# Dressing an acidic helix and a strand: a nanobody against a PqqD family chaperone

The surface this nanobody covers has two characters. One part is helical and strongly acidic, studded with aspartates and glutamates around a few greasy side chains. The other is a strand region, mostly hydrophobic, whose backbone can hydrogen-bond with a partner. The target is a PqqD family peptide modification chaperone from a Pseudomonadota bacterium; proteins of this family typically hold a peptide while enzymes modify it. Every structure and every outcome here is computed; nobody has measured binding, so each verdict is a prediction.

Target sequence: MEKMTVKISEDVFERLEEDNLKQAEEALAKGMFEVAENLGVLTLIKSGLMTQLNIMGYHIWNKIKESKTVPQLAEEISKDFEVPYETALEDVKVFLKDLIDSGFVIYE

Starting nanobody: QVQLVESGGSLVQPGGSLRLSCAASGRTFSIYAMGWFRQAPGKEREFVAAIRWRSGIINYADSAKGRFTLSRDNTKNTVYLQMNSLKPDDTAVYYCAATESRSLSIRTDDYDYWGQGTQVTVSS

A model of the two together, with the target as the first chain:
């Protein structure tokens, strides 16, 4: 499992919610983390299911596009958000599990 | 050991907007997903939208696409369903639901806790 790479499923339509992204970025700059967390900034559509990610999920989603292993994703999240590696690893695993279960991400 | 209380159901005109709330209490840290189903007269209860509590990922049914927005307030263990551009076909009892199961779920059978329901009526 730790060696496995994840990738975005085929036929996923993405729509960036640019106004919400700008608002989320402004909220983060002001330390308003809950405001930022509650904005849907990326919409994903596949097989009749519409899914929205907040700004944290958007960052993880973009890193998935770079063909990374789960530990690599966790390392980058730990660095980017200044959290302990084990915390980042748990959060990445939960996030990936939810997207795999929804069909948006697959193991390679 | 989770209790769900809905509020906000009302009579509205076509094209109107309405915001539903659902507050969770009890052992809320065990909630895996929380969201909304609806049941129109004579129809089966159908999925509307749900949020995965830890990841914040939100899933919407096609019927909610572009008109309904699910959001949450983590400090209150509350989810909201903002409904815009309401149509008569949206008339239903709306039920808040939550699950402790890690299963992906748009199915009613996968939800462990249900509210009493709140009536939404869209009529001229």

Residues are numbered sequentially along each chain as shown, not by an antibody scheme.

On the target, the acidic residues are E34, E37, E90, D91, D98 and D101, with V94, F95 and L99 among them. The strands contribute L49 to L53. In the starting model, the binder's CDR2 does much of the work: R52 and R54 form salt bridges with the target's acids, S55 hydrogen-bonds to D98, and I57 packs against L53, F95 and L99. Y32 in CDR1 also reaches D98, while I58 and Y60 make backbone hydrogen bonds to the target's Q52 and M50. CDR3 adds a lighter touch.

## R102S

What happens when an arginine in CDR3 becomes a small serine? In the parent, R102 only grazes the target's K97 and D101.

The variant is superior by the score, so it becomes the new parent. S102 now hydrogen-bonds to K97, and the binder's S71 packs against N38. A likely reason is charge: arginine and K97 are both positive, whereas serine is neutral and still polar.

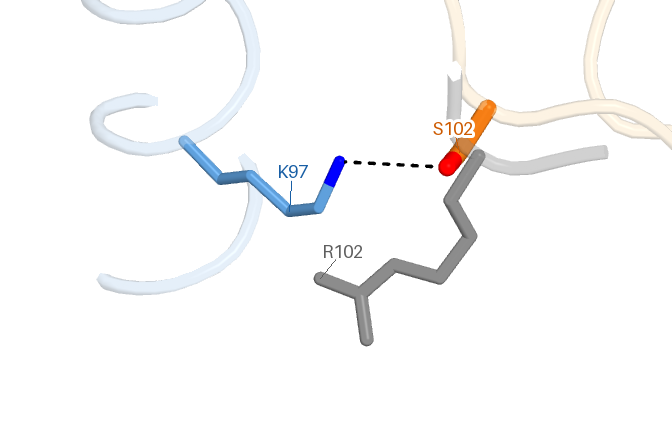
R102S in CDR3, with the old side chain in gray, the new one in orange and the target's K97 in blue. The close-ups each come from a single predicted structure, whose polar contacts are dashed; the text goes by what most predictions agree on, which may be fewer bonds.

## S105L

Can a residue that touches nothing matter? S105, also in CDR3, has no lasting contact with the target, and here it becomes a larger, greasy leucine.

This variant comes out ahead in the prediction and is carried forward. L105 makes no steady target contact either, though the binder's S102 adds a hydrogen bond to D101. The contacts alone don't explain why leucine helps.

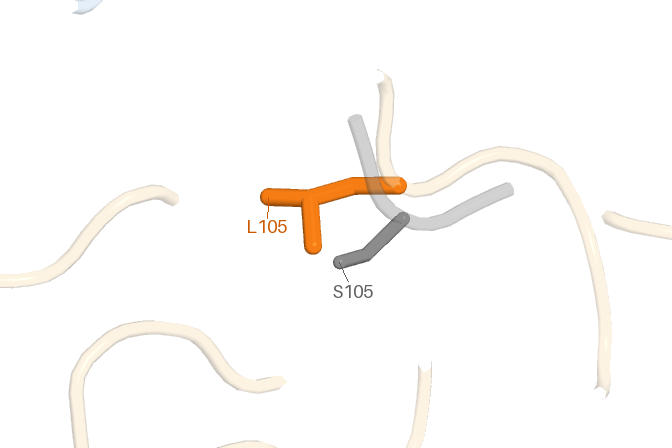
S105L in CDR3, where no target residue is close enough to be drawn.

## R52L

Does the CDR2 arginine R52 need its charge? In the parent it packs on D98, forms a salt bridge with it, and hydrogen-bonds to the target's S102. Leucine can do only the first of these.

The predicted binding is about level with the parent's, and the parent stays. L52 still packs on D98, but the polar contacts of R52 are gone, as is the hydrogen bond from the binder's S102 to D101. Perhaps the retained packing makes up for much of the loss.

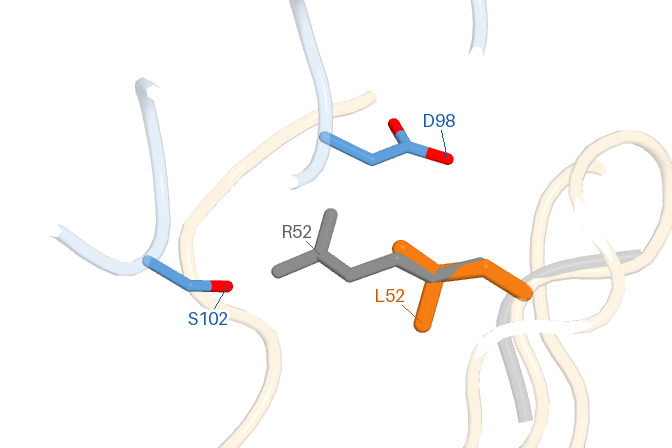
R52L in CDR2, beside the target's D98 and S102.

## S55P

What if S55, in the middle of CDR2, becomes proline? The serine packs on F95 and hydrogen-bonds to D98.

The variant is far less likely to bind, by the model, and is dropped. The prediction doesn't settle on a trustworthy placement, so no new contacts can be read. Proline's side chain cannot form the hydrogen bond that serine's can, which may be part of the cost.

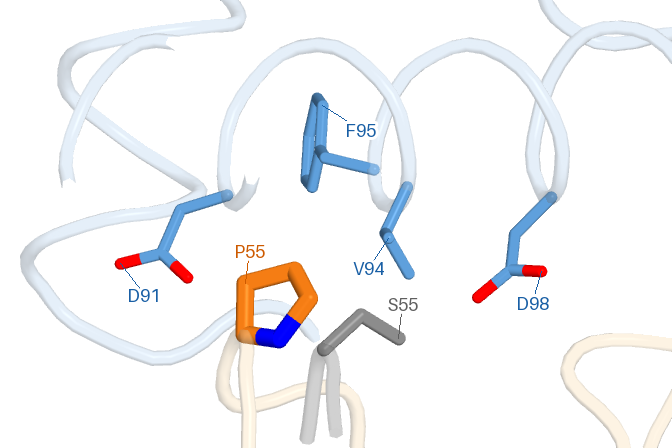
S55P in CDR2, with the target's D91, V94, F95 and D98.

## L104F

Would an aromatic ring do better than leucine at the tip of CDR3's contact? L104 lies lightly against the target's D101 and S102.

The variant comes out behind in the prediction, and the parent is kept. F104 packs more firmly on the target's S102, and the binder's S55 now packs on D98. Those gains don't explain the drop; the ring's extra bulk may simply suit this spot less well.

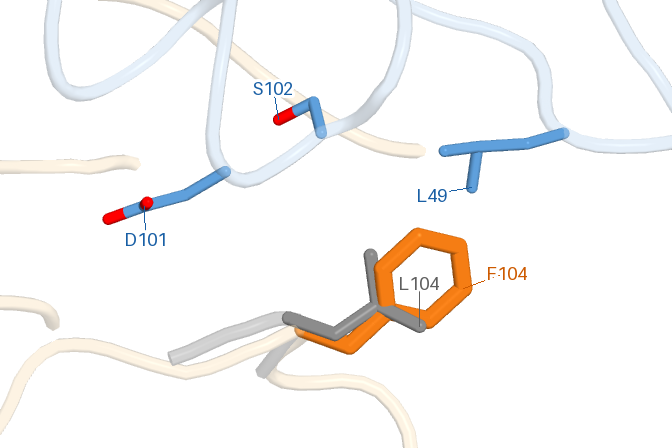
L104F in CDR3, near the target's L49, D101 and S102.

## Y32F and R54V

How much do two polar groups facing the acidic helix contribute? Y32 in CDR1 hydrogen-bonds to D98. R54 in CDR2 forms salt bridges with E90 and D91 and packs on V94. Both change at once, to phenylalanine and valine.

The double variant is a far poorer predicted binder, so the parent remains. F32 merely brushes D98, and V54 keeps only the packing on V94. Losing a positive charge opposite two acids probably hurts, but the pair can't show how the blame divides.

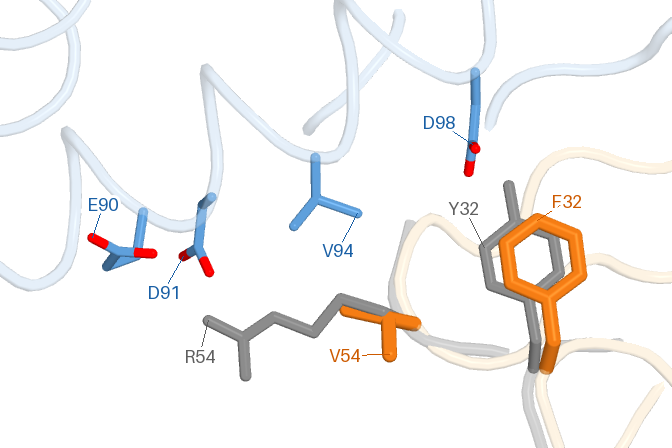
Y32F and R54V, with the target's E90, D91, V94 and D98.

## G56E

Can the glycine in CDR2 carry a side chain? G56 sits close to the target's Q52 and N54 with little real contact. Glutamate brings both bulk and negative charge.

Predicted binding is far weaker, and the mutation is not kept. The model gives no dependable placement for E56. Added size where there was none is a plausible cause, and a negative charge near an acidic surface is unlikely to help.

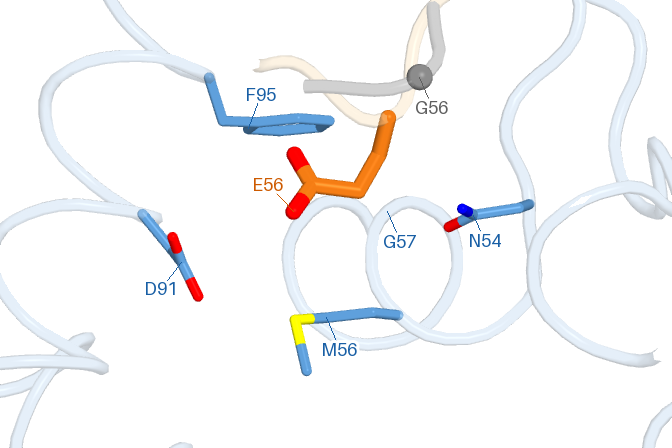
G56E in CDR2, with the target's N54, M56, G57, D91 and F95.

## G56A

Is it glutamate's charge that matters at G56, or any side chain at all? Alanine adds just one methyl group to the same glycine, beside the same Q52 and N54.

By the score, this variant is also far inferior to the parent, which stays in place. Again the modelled placement is too uncertain to read contacts from. Since alanine has no charge, the likelier common problem is size: there may be little room here for even a small side chain.

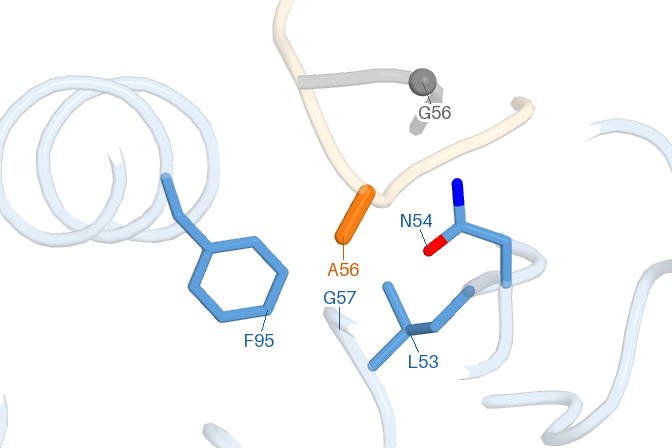
G56A in CDR2, with the variant laid onto the earlier design's pose, near the target's L53, N54, G57 and F95.

## R52I and G56A

Does the alanine fare differently when R52 changes with it? R52 makes its salt bridge and packing with D98 and its hydrogen bond to the target's S102; G56 still only skims Q52 and N54. The mutations are isoleucine at 52 and alanine at 56.

The pair falls far behind in the prediction, leaving the parent unchanged. I52 packs on D98 without the polar contacts, and A56 lies lightly near E37, Q52 and N54. The backbone of N74 gains a hydrogen bond to E34, while the binder's S102 loses its bond to D101. G56A alone fares just as badly in kind, so the extra methyl is a likely contributor; the effect of R52I can't be separated.

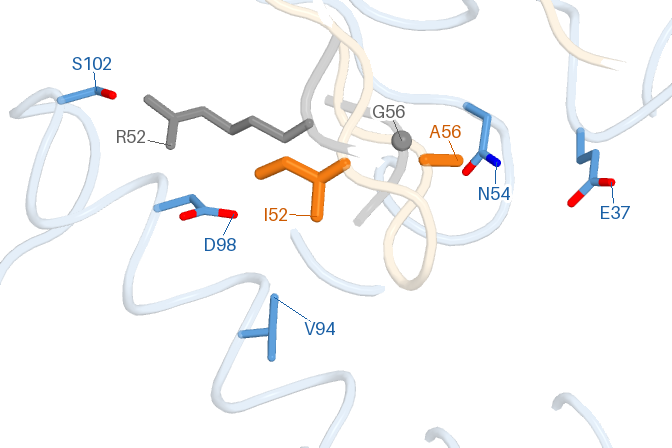
R52I and G56A in CDR2, with the target's E37, N54, V94, D98 and S102.

## S55K

With so many acids nearby, would a positive charge at S55 pay off? The parent's serine packs on F95 and hydrogen-bonds to D98. Lysine is long and charged.

The variant is much less likely to bind, by the model, and goes no further. No reliable contacts emerge for K55. Its charge should suit the acidic neighborhood, so its much greater size is the likelier difficulty.

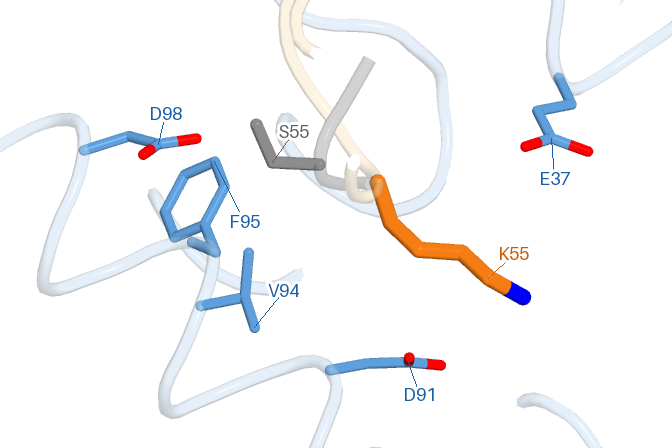
S55K in CDR2, with the target's E37, D91, V94, F95 and D98.

## S102K

What does a positive charge do at position 102 of the binder? The parent's serine hydrogen-bonds to K97 and D101; lysine now takes its place.

Predicted binding is far weaker than the parent's, and serine is retained. K102 holds no steady contact with the target. Repulsion between two lysines, the binder's K102 and the target's K97, is a reasonable inference.

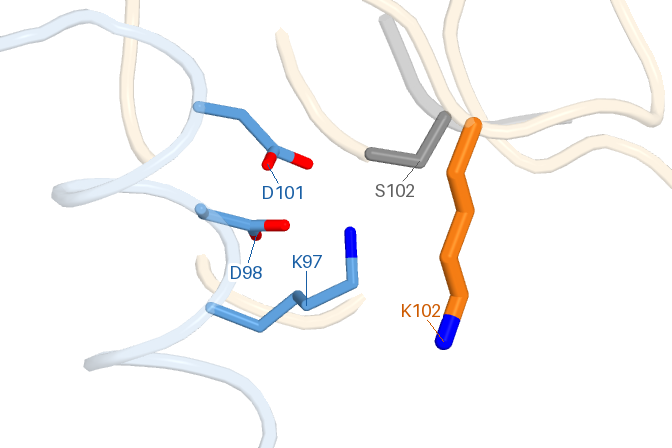
S102K in CDR3, with the target's K97, D98 and D101.

## Y32F and R52Y

Can a tyrosine at 52 stand in for one lost at 32? Y32 hydrogen-bonds to D98, and R52 packs on D98, forms a salt bridge with it and hydrogen-bonds to the target's S102. They become phenylalanine and tyrosine.

This variant is a poorer predicted binder, and the parent holds its place. F32 has no steady contact, while Y52 keeps the packing on D98 and the hydrogen bond to S102. Elsewhere N59 gains a hydrogen bond to the target's S102, and D62 packs on G48. Lost polar contacts with D98 may outweigh these gains, though the two mutations can't be untangled.

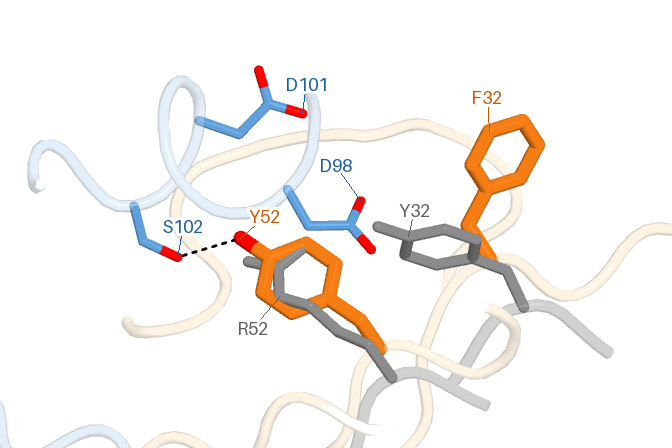
Y32F and R52Y, with the target's D98, D101 and S102.

## Y32V and S55Y

What if the tyrosine leaves CDR1 and another appears in CDR2? Y32 hydrogen-bonds to D98; S55 does the same and packs on F95. The mutations are valine at 32 and tyrosine at 55.

The result is far inferior by the score, and neither mutation is adopted. Neither new residue has a placement worth interpreting. Valine cannot make tyrosine's hydrogen bond, and tyrosine is much bulkier than serine, so either or both could be responsible.

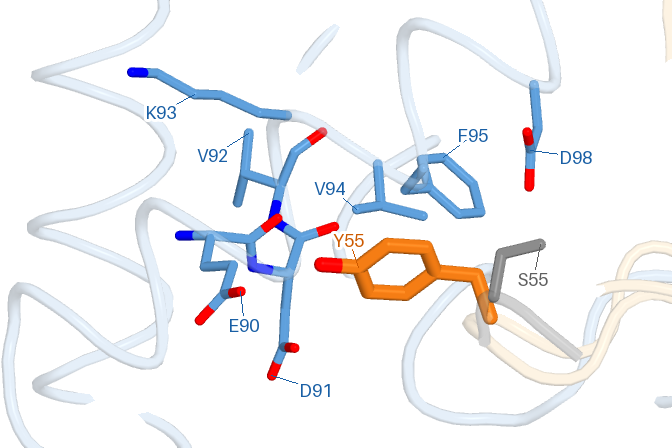
S55Y from the pair, laid onto the earlier design's pose, with the target's E90, D91, V92, K93, V94, F95 and D98.

## S103N

Does CDR3 notice a slightly larger polar residue at 103? The parent's S103 has no steady target contact, and asparagine replaces it.

The prediction shows essentially no change, so the parent is kept. N103 makes no steady contact either, which fits a side chain with little to do at the interface.

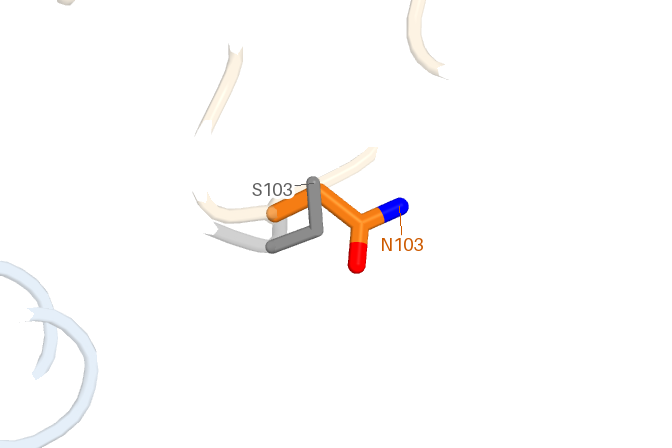
S103N in CDR3, where no target residue is close enough to be drawn.

## S55N

Could another small polar residue replace S55? Asparagine can also hydrogen-bond, but it is somewhat larger than the serine that packs on F95 and bonds to D98.

The variant comes out far behind in the prediction, and serine stays. The model offers no firm position for N55. Polarity alone evidently doesn't satisfy the model here; the modest increase in size may be enough to disturb the fit.

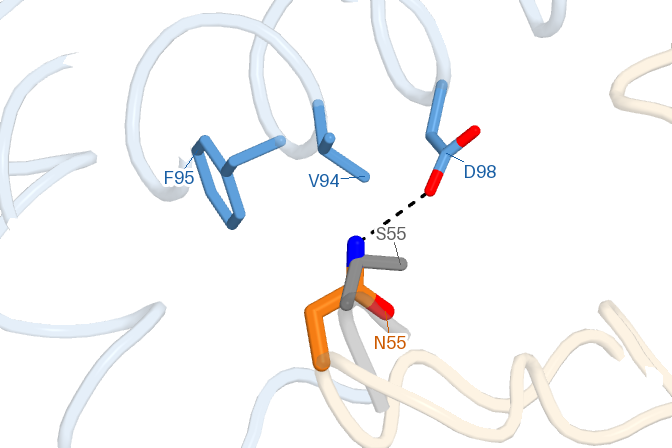
S55N in CDR2, with the target's V94, F95 and D98.

## R52K and R54Y

Can CDR2 manage with one positive charge instead of two? R52 contacts D98 and the target's S102, while R54 forms salt bridges with E90 and D91 and packs on V94. Lysine keeps the charge at 52; tyrosine removes it at 54.

The double variant is a far weaker predicted binder, so both arginines remain. Its contacts can't be read with confidence. Loss of the charge facing E90 and D91 is a likely factor, but the mutations were not separated.

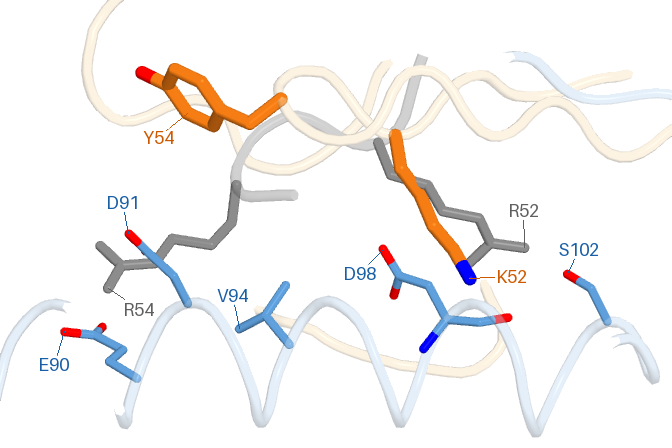
R52K and R54Y in CDR2, with the target's E90, D91, V94, D98 and S102.

## N59D and S103G

What happens when a contact residue and a quiet one change together? N59, at the end of CDR2, packs on L49 and hydrogen-bonds to T51. S103 in CDR3 has no steady contact. They become aspartate and glycine.

The pair is a better predicted binder than the parent and replaces it. D59 keeps both of N59's contacts, while the backbone of G103 gains a hydrogen bond to D101, and the binder's S102 loses its own. The new backbone contact may help, but the credit can't be assigned to either mutation.

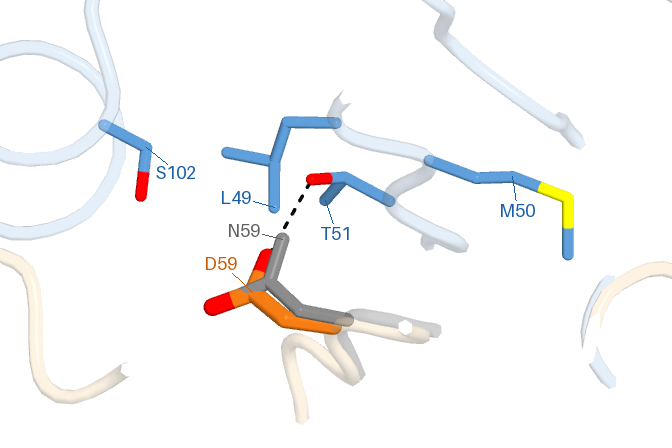
N59D from the pair, with the target's L49, M50, T51 and S102.

## The final design

That last variant is the overall best. It carries R102S, S105L, N59D and S103G, and by the model it is far more likely to bind than the starting nanobody.

Final nanobody: QVQLVESGGSLVQPGGSLRLSCAASGRTFSIYAMGWFRQAPGKEREFVAAIRWRSGIIDYADSAKGRFTLSRDNTKNTVYLQMNSLKPDDTAVYYCAATESSGLLIRTDDYDYWGQGTQVTVSS

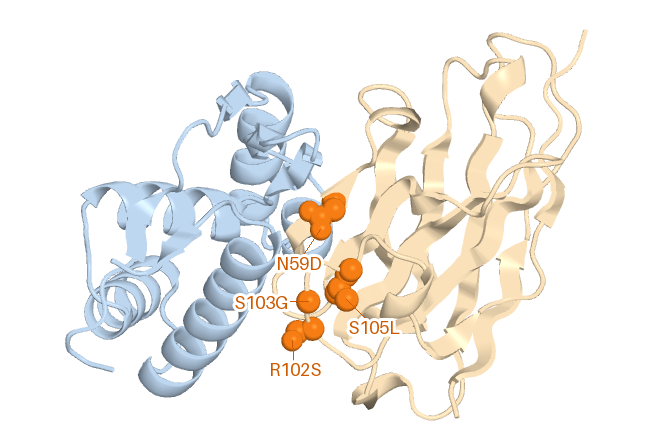
The whole final complex, with the target in pale blue, the binder in pale orange and the side chains that differ from the start as orange spheres.

## What this target wants from a binder

The predictions favor a CDR2 that fits closely and answers the target's acids. At 55, serine is the only residue that holds up: proline, lysine and asparagine each fare far worse alone, and tyrosine does in a pair. At 56, keep glycine, since even alanine is costly.

Positive charge suits position 54, opposite E90 and D91, although both replacements of R54 came with a second mutation. R52 is more forgiving: leucine alone scores about the same, so packing on D98 seems to matter at least as much as the salt bridge. Y32's hydrogen bond to D98 looks worth keeping, but it too was only ever changed in company.

In CDR3, the predictions favor a small, neutral, polar residue at 102 and disfavor positive charge beside the target's K97. They prefer leucine to phenylalanine at 104, and leucine to serine at 105 for reasons the contacts leave open. Position 103 tolerates asparagine, and glycine appears in the best design, as does aspartate at 59, though those two arrived together.

Other contacts were never varied, so their value is only inferred: I57 against the greasy patch of L53, F95 and L99, the backbone bonds of I58 and Y60 to the strand, and R72 with E37. One possible weakness also remains untested: the binder's D73 lies near the target's E34, and two negative charges are unlikely to welcome each other.